Q: The target, a thioredoxin from Parabacteroides, is: MGTIHLNKESFAARVSDVLESGQWKYLGDKPAIIDFFATWCGPCQALAPTLDAAAERFADQIYVYKVDVDEEPELASLFNIRSIPTLLFVPMQGKPKINVGLMSKSDIDFAVKNVLLQK
The starting minibinder is: RLKLKPSRFRGYLVLTFRKDGVKVAILIKPPGKSEEEAKRVRFEFYEKLSKKGYFSIAFESLEEALEFLRRLQ

Co-folded model of the target and the binder:
Amino acid sequence: MGTIHLNKESFAARVSDVLESGQWKYLGDKPAIIDFFATWCGPCQALAPTLDAAAERFADQIYVYKVDVDEEPELASLFNIRSIPTLLFVPMQGKPKINVGLMSKSDIDFAVKNVLLQK
Amino acid sequence: RLKLKPSRFRGYLVLTFRKDGVKVAILIKPPGKSEEEAKRVRFEFYEKLSKKGYFSIAFESLEEALEFLRRLQ
Repeated sequence: MGTIHLNKESFAARVSDVLESGQWKYLGDKPAIIDFFATWCGPCQALAPTLDAAAERFADQIYVYKVDVDEEPELASLFNIRSIPTLLFVPMQGKPKINVGLMSKSDIDFAVKNVLLQK
Repeated sequence: RLKLKPSRFRGYLVLTFRKDGVKVAILIKPPGKSEEEAKRVRFEFYEKLSKKGYFSIAFESLEEALEFLRRLQ
């Protein structure tokens, strides 16, 4: 299991201090996926095994994080999260890319290869 | 070569295509749009296109989108 839960403090340390600085700068040494979810959300539960498998498939190439929107409302507000699940794809350079709703394995693999990992 | 199909969403250029078994839709912000409007349009785009099974991406400019598309080829 390669997913890591974030709170406001660990987000600021691992991902970006944008809540304080007002500017996006990614702090990690590998690209990341961030899953915005809630425990009551059926589609979020359906996505979880697909995301866990991706975390294993790309274990040395990316980080896979999770943010509970009920526990972290400031993080959810920062990205204007209005529906869940929402996946944030965080490349090493540039602004993160957002995808709303369920993603298949093929969708996640496409995003990892073409948005997060460069050739 | 990718077969890009152009369309519009709220006046923004959309390019759709298929790659590696994935349906992809990209939204391209025209110059001069406010960030407030762009946020709203991006959210509506993501929601609409994900319901249709697209992996969706928004770009801040045509240049950014063309760089992404070039890297796919």
Where do they meet?

A: Binder strand 4 (Phe55 to Phe59) pairs with the target strand carrying Lys97 and Asn99. Binder strands 2 and 3 and helix 2 gather around the target helix bearing Phe110, while binder helix 1 reaches target Arg82, Ile98 and Val100. All structures and outcomes here are computed predictions, not laboratory measurements.

Q: What does Val22Tyr/Ser56Leu do to the binder?

A: It comes out far behind the start in the prediction. Val22, on strand 3, rests against target Ser106, Asp107 and Phe110, and Ser56 makes a backbone hydrogen bond to target Asn99. The variant has no reliable pose. Tyrosine may be too bulky, though either substitution could be responsible.

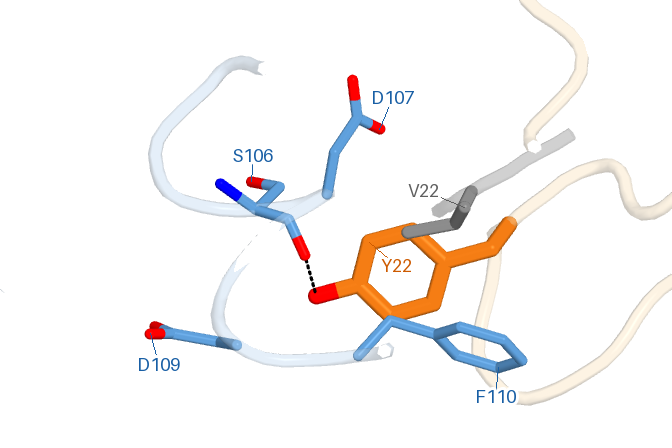
Val22Tyr near target Ser106, Asp107, Asp109 and Phe110, with the old side chain gray, the new one orange and target residues blue. Here and below, any dashes link polar atoms that lie close in one sampled model; the text counts only contacts that most of the models share.

Q: And Val24Asp/Tyr46Leu?

A: The pair is predicted to be strongly deleterious. Val24, on strand 3, touches target Phe110, and Tyr46, on helix 1, covers target Ile98 and Val100. No convincing complex remains. A charge beside the phenyl ring is plausibly costly, and leucine may not reach as far as tyrosine.

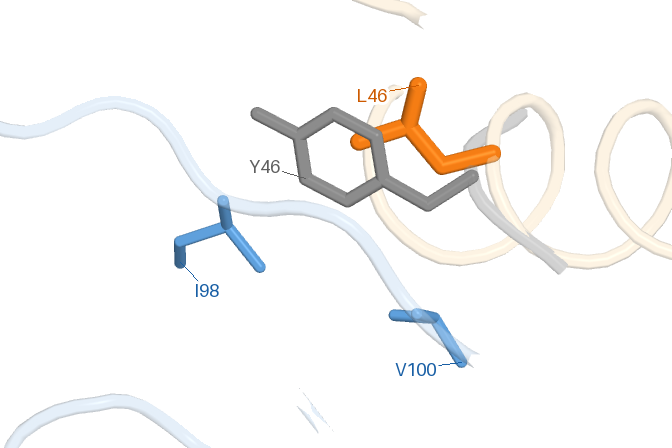
Tyr46Leu overlaid on the earlier pose, with target Ile98 and Val100.

Q: How does Phe43Lys/Glu47Phe fare?

A: Predicted binding is reduced. On helix 1, Phe43 lies against target Arg82; lysine instead touches target Asn80 and puts a positive charge near that arginine, suggesting repulsion. Position 47 also loses its faint contact with target Ser83.

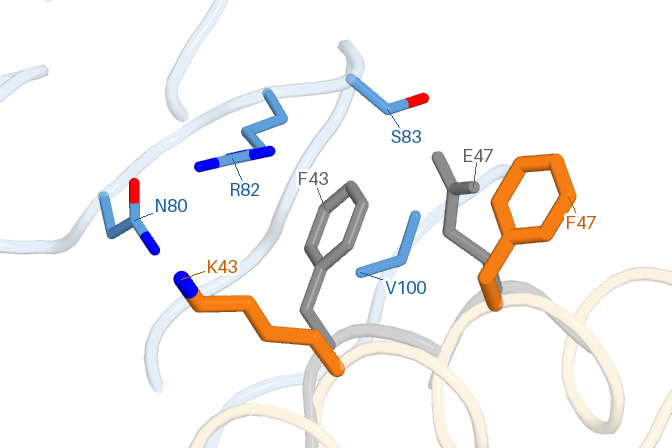
Phe43Lys/Glu47Phe with target Asn80, Arg82, Ser83 and Val100.

Q: What about Phe55Arg/Arg71Glu?

A: It is predicted to be very harmful. Phe55 nestles among target Asn99, Met103, Phe110, Ala111 and Val115, whereas Arg71, on helix 2, only grazes target Gln118. The variant's placement is uncertain, but that largely nonpolar pocket seems a poor home for a charge.

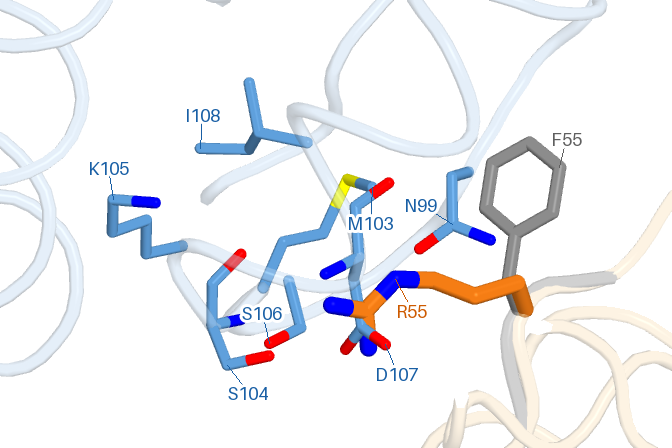
Phe55Arg overlaid on the earlier pose, with target Asn99 and Met103 through Ile108.

Q: What happens with Lys39Glu/Tyr46Arg?

A: This comes out ahead in the prediction and becomes the current lead. On helix 1, Lys39 has no lasting target contact, while Glu39 brushes target Asn80. Arg46 keeps tyrosine's contacts with target Ile98 and Val100, presumably through its long hydrocarbon stem. Such similar contacts leave the gain unexplained.

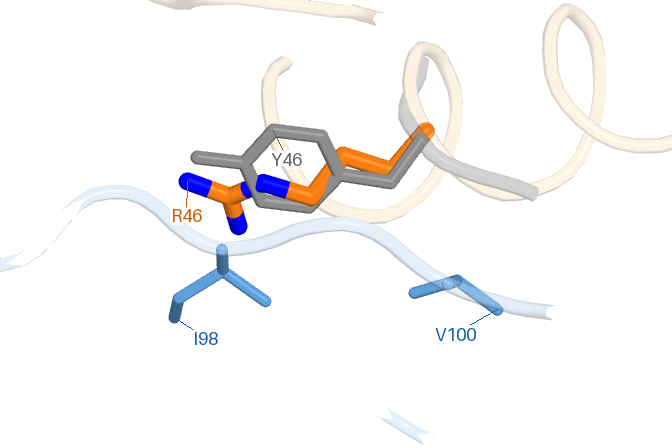
Tyr46Arg with target Ile98 and Val100.

Q: Building on that, Val14Thr/Glu39Gly?

A: Predicted binding is sharply reduced. Position 14, on strand 2, makes no steady target contact either way. Gly39 gives up the touch on target Asn80, and a hydrogen bond from binder Ser56 to target Asn99 disappears. These losses seem small for the effect; glycine may loosen the helix, or threonine disturb the fold.

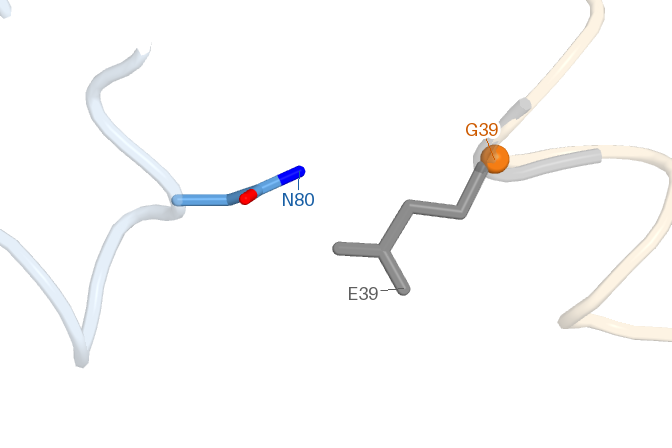
Glu39Gly with target Asn80.

Q: And Phe43Leu/Arg46Tyr?

A: It falls behind the current lead in the prediction. Leu43 still meets target Arg82, and the restored Tyr46 still meets target Ile98 and Val100, though binder Ser56 loses a hydrogen bond to target Asn99. Arginine may be preferable at 46, but leucine could equally explain the drop.

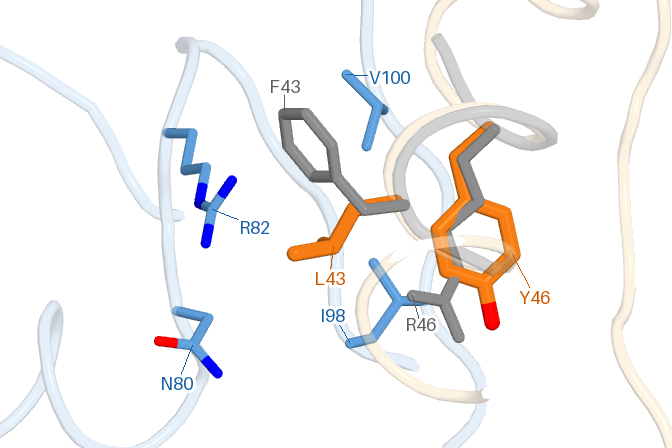
Phe43Leu/Arg46Tyr with target Asn80, Arg82, Ile98 and Val100.

Q: What does Val22Arg/Arg71Tyr do?

A: The prediction is strongly deleterious, with no dependable pose. In the current lead, Val22 sits against target Ser106, Asp107 and Phe110, and Arg71 hydrogen bonds to target Gln118. Arginine at 22 could pair with the aspartate but may lack room; replacing Arg71 could also matter.

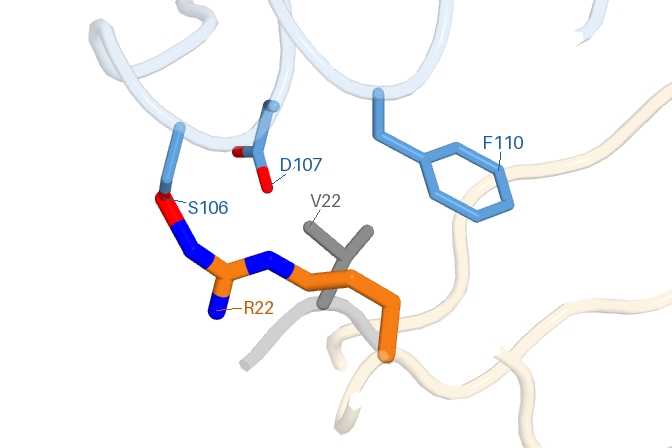
Val22Arg with target Ser106, Asp107 and Phe110.

Q: How about Arg46Leu/Phe55His?

A: It comes out far behind in the prediction. The substitutions replace the cover on target Ile98 and Val100 and the ring in the pocket by target Phe110, and the binder finds no clear placement. Histidine may be too polar there, although Leu46 also appeared in an earlier large loss.

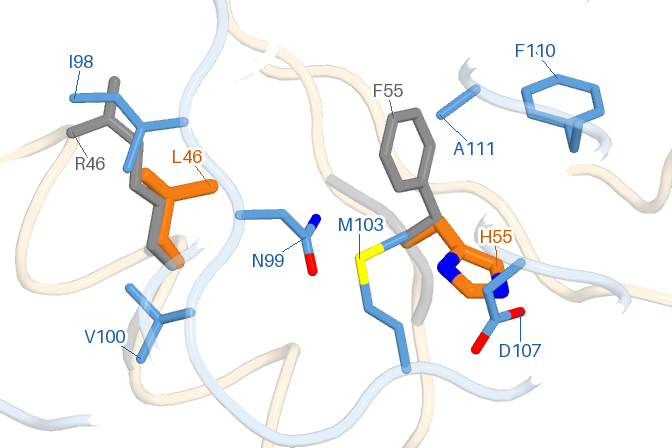
Arg46Leu/Phe55His overlaid on the earlier pose, with target Ile98, Asn99, Val100, Met103, Asp107, Phe110 and Ala111.

Q: And Val22Asn/Ser50Trp?

A: Predicted binding is greatly reduced. Asn22 adds hydrogen bonds to target Ser106 and Asp107 while still touching target Phe110. Trp50, on helix 1, hydrogen bonds to the backbone of target Val100, as serine does, and leans on that residue and target Gly101. However, binder Ser56 loses its hydrogen bonds to target Asn99, including the backbone one. The new contacts may come at the expense of strand pairing.

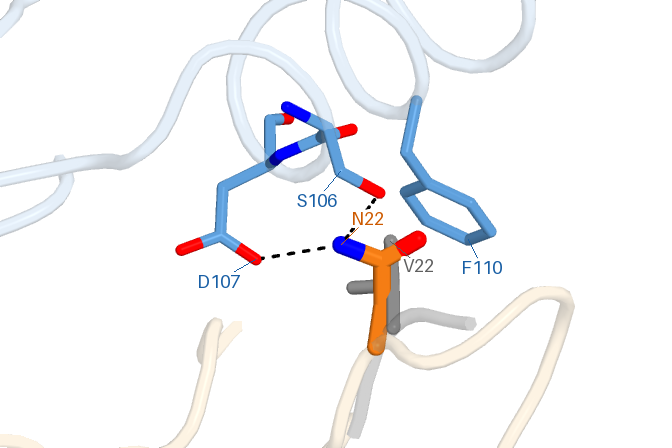
Val22Asn with target Ser106, Asp107 and Phe110.

Q: What about Phe43Gln/Glu60Asp?

A: The pair is predicted to be beneficial and becomes the current lead. Gln43 keeps the contact with target Arg82 and adds a hydrogen bond to the backbone of target Asn80. In a binder loop, Asp60 forms a salt bridge with target Lys95, where glutamate had no steady partner. These gains apparently outweigh lost hydrogen bonds from binder Glu47 and Ser56 to target Ser83 and Asn99, and binder Glu64's lost salt bridge with target Lys97.

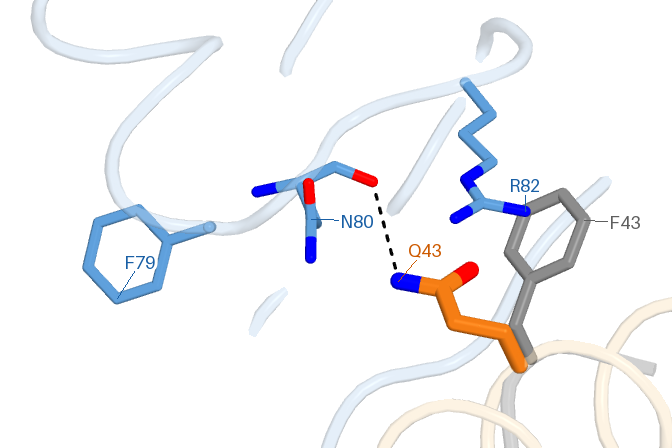
Phe43Gln with target Phe79, Asn80 and Arg82.

Q: What follows from Leu4Ile/Phe55Leu?

A: Predicted binding is essentially unchanged, so the current lead stays. Loop position 4 makes no steady target contact. Leu55 keeps target Asn99 and Phe110 but loses target Met103, Ala111 and Val115, and binder Arg42 moves near the like-charged target Lys95. A smaller nonpolar side chain seems sufficient in the pocket.

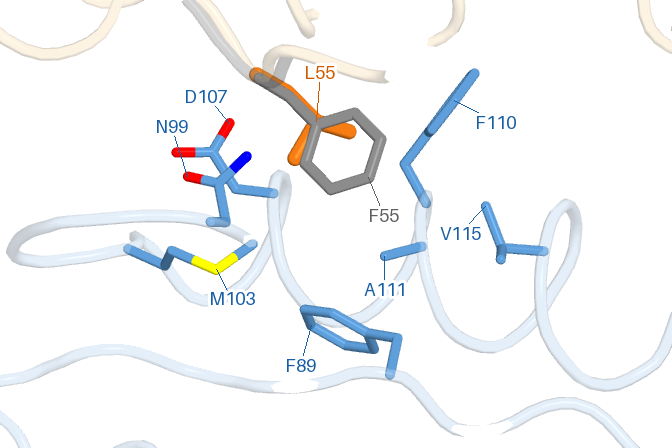
Phe55Leu with target Phe89, Asn99, Met103, Asp107, Phe110, Ala111 and Val115.

Q: And Ile26Leu/Ser50Ala?

A: It is predicted to be neutral and is not carried forward. Position 26, on strand 3, has no lasting target contact. Ala50 trades serine's hydrogen bond to target Val100 for simple packing, suggesting that bond is dispensable.

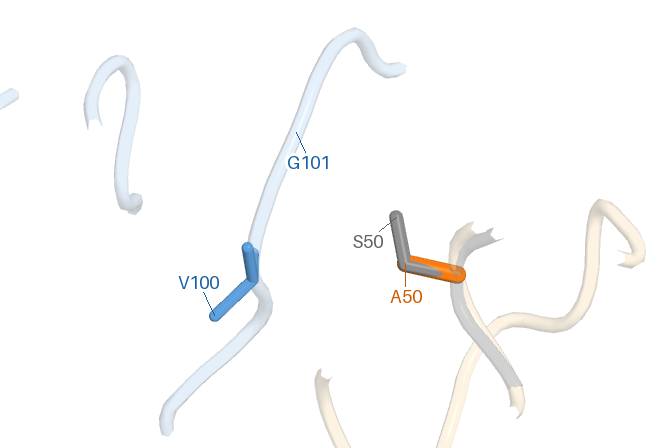
Ser50Ala with target Val100 and Gly101.

Q: How does Phe55Leu/Phe68Ala fare?

A: The prediction puts it far behind. Leu55 again keeps only target Asn99 and Phe110. On helix 2, Phe68 presses against target Phe110 and Asn114, and alanine reaches neither, although binder Glu64 regains its salt bridge with target Lys97. Since Leu55 was tolerated earlier, losing the ring at 68 is the likelier cause, perhaps compounded by shrinking both residues.

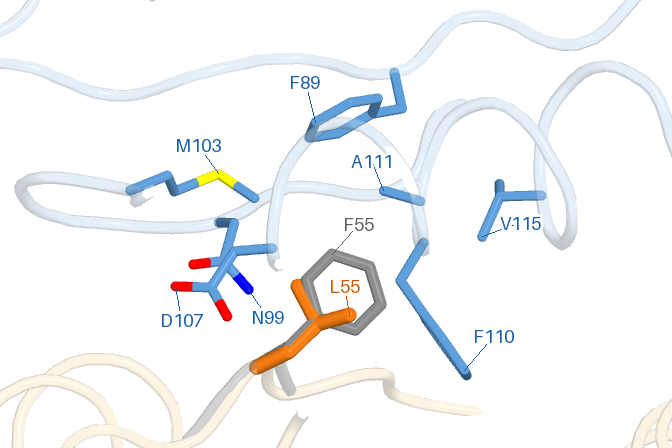
Phe55Leu with target Phe89, Asn99, Met103, Asp107, Phe110, Ala111 and Val115.

Q: What about Arg42Gln/Phe55Leu?

A: This is predicted to be harmless, without displacing the current lead. Neither residue at 42, on helix 1, holds a steady target contact. Leu55 shows the same reduced packing, and binder Glu47 gains a salt bridge with target Arg82. With Phe68 present, leucine again appears adequate.

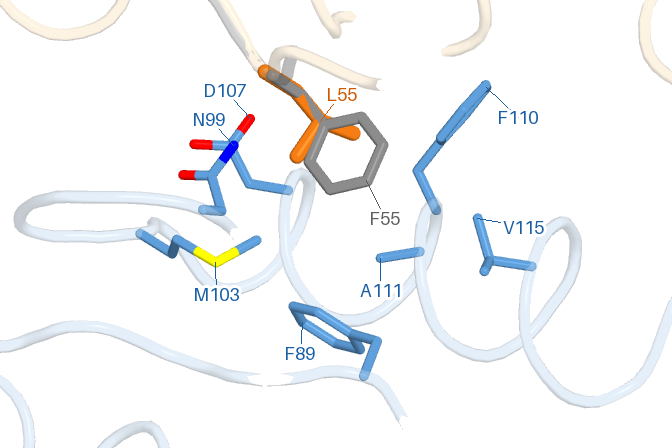
Phe55Leu with target Phe89, Asn99, Met103, Asp107, Phe110, Ala111 and Val115.

Q: And Gln43Arg/Ile57Phe?

A: Predicted binding is reduced. Arg43 loses the hydrogen bond to target Asn80 and brings positive charge beside target Arg82, echoing Lys43. Phe57 still touches target Lys97 and now reaches target Val115, which binder Phe55 leaves while gaining target Phe89 and Asp107. Repulsion, crowding or both may be responsible.

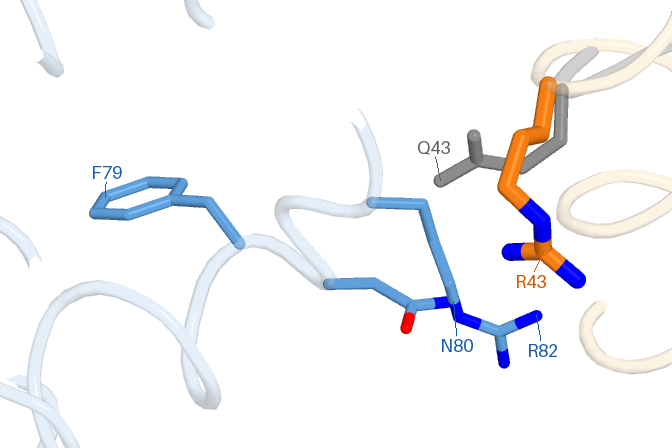
Gln43Arg with target Phe79, Asn80 and Arg82.

Q: Which design is best overall?

A: The one carrying Lys39Glu/Phe43Gln/Tyr46Arg/Glu60Asp, which comes out far ahead of the start in the prediction, with a confidently modelled interface. Its sequence is: RLKLKPSRFRGYLVLTFRKDGVKVAILIKPPGKSEEEAERVRQEFREKLSKKGYFSIAFDSLEEALEFLRRLQ

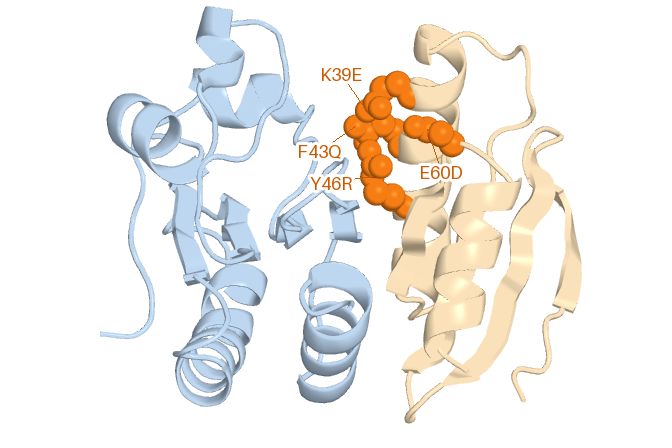
The whole final complex, with the target pale blue, the binder pale orange and side chains that differ from the start as orange spheres.

Q: What does this target want from a binder?

A: Every trial pairs two substitutions, so single-position preferences are inferences. The predictions favor nonpolar packing around target Phe110: compact valines at binder 22 and 24, phenylalanine or leucine at 55, and a large ring at 68, alongside Lys19 and Leu72. They also favor intact backbone pairing from binder 56 and 58 to target Asn99 and Lys97.

Around that core, they favor glutamine at binder 43 facing target Asn80 and Arg82, a long side chain such as arginine at 46 over target Ile98 and Val100, a small residue at 50, glutamate at 39, and aspartate at 60 facing target Lys95. They disfavor positive charge at 43, bulky or polar residues at 22, charge or polarity at 24 and 55, glycine at 39, and alanine at 68.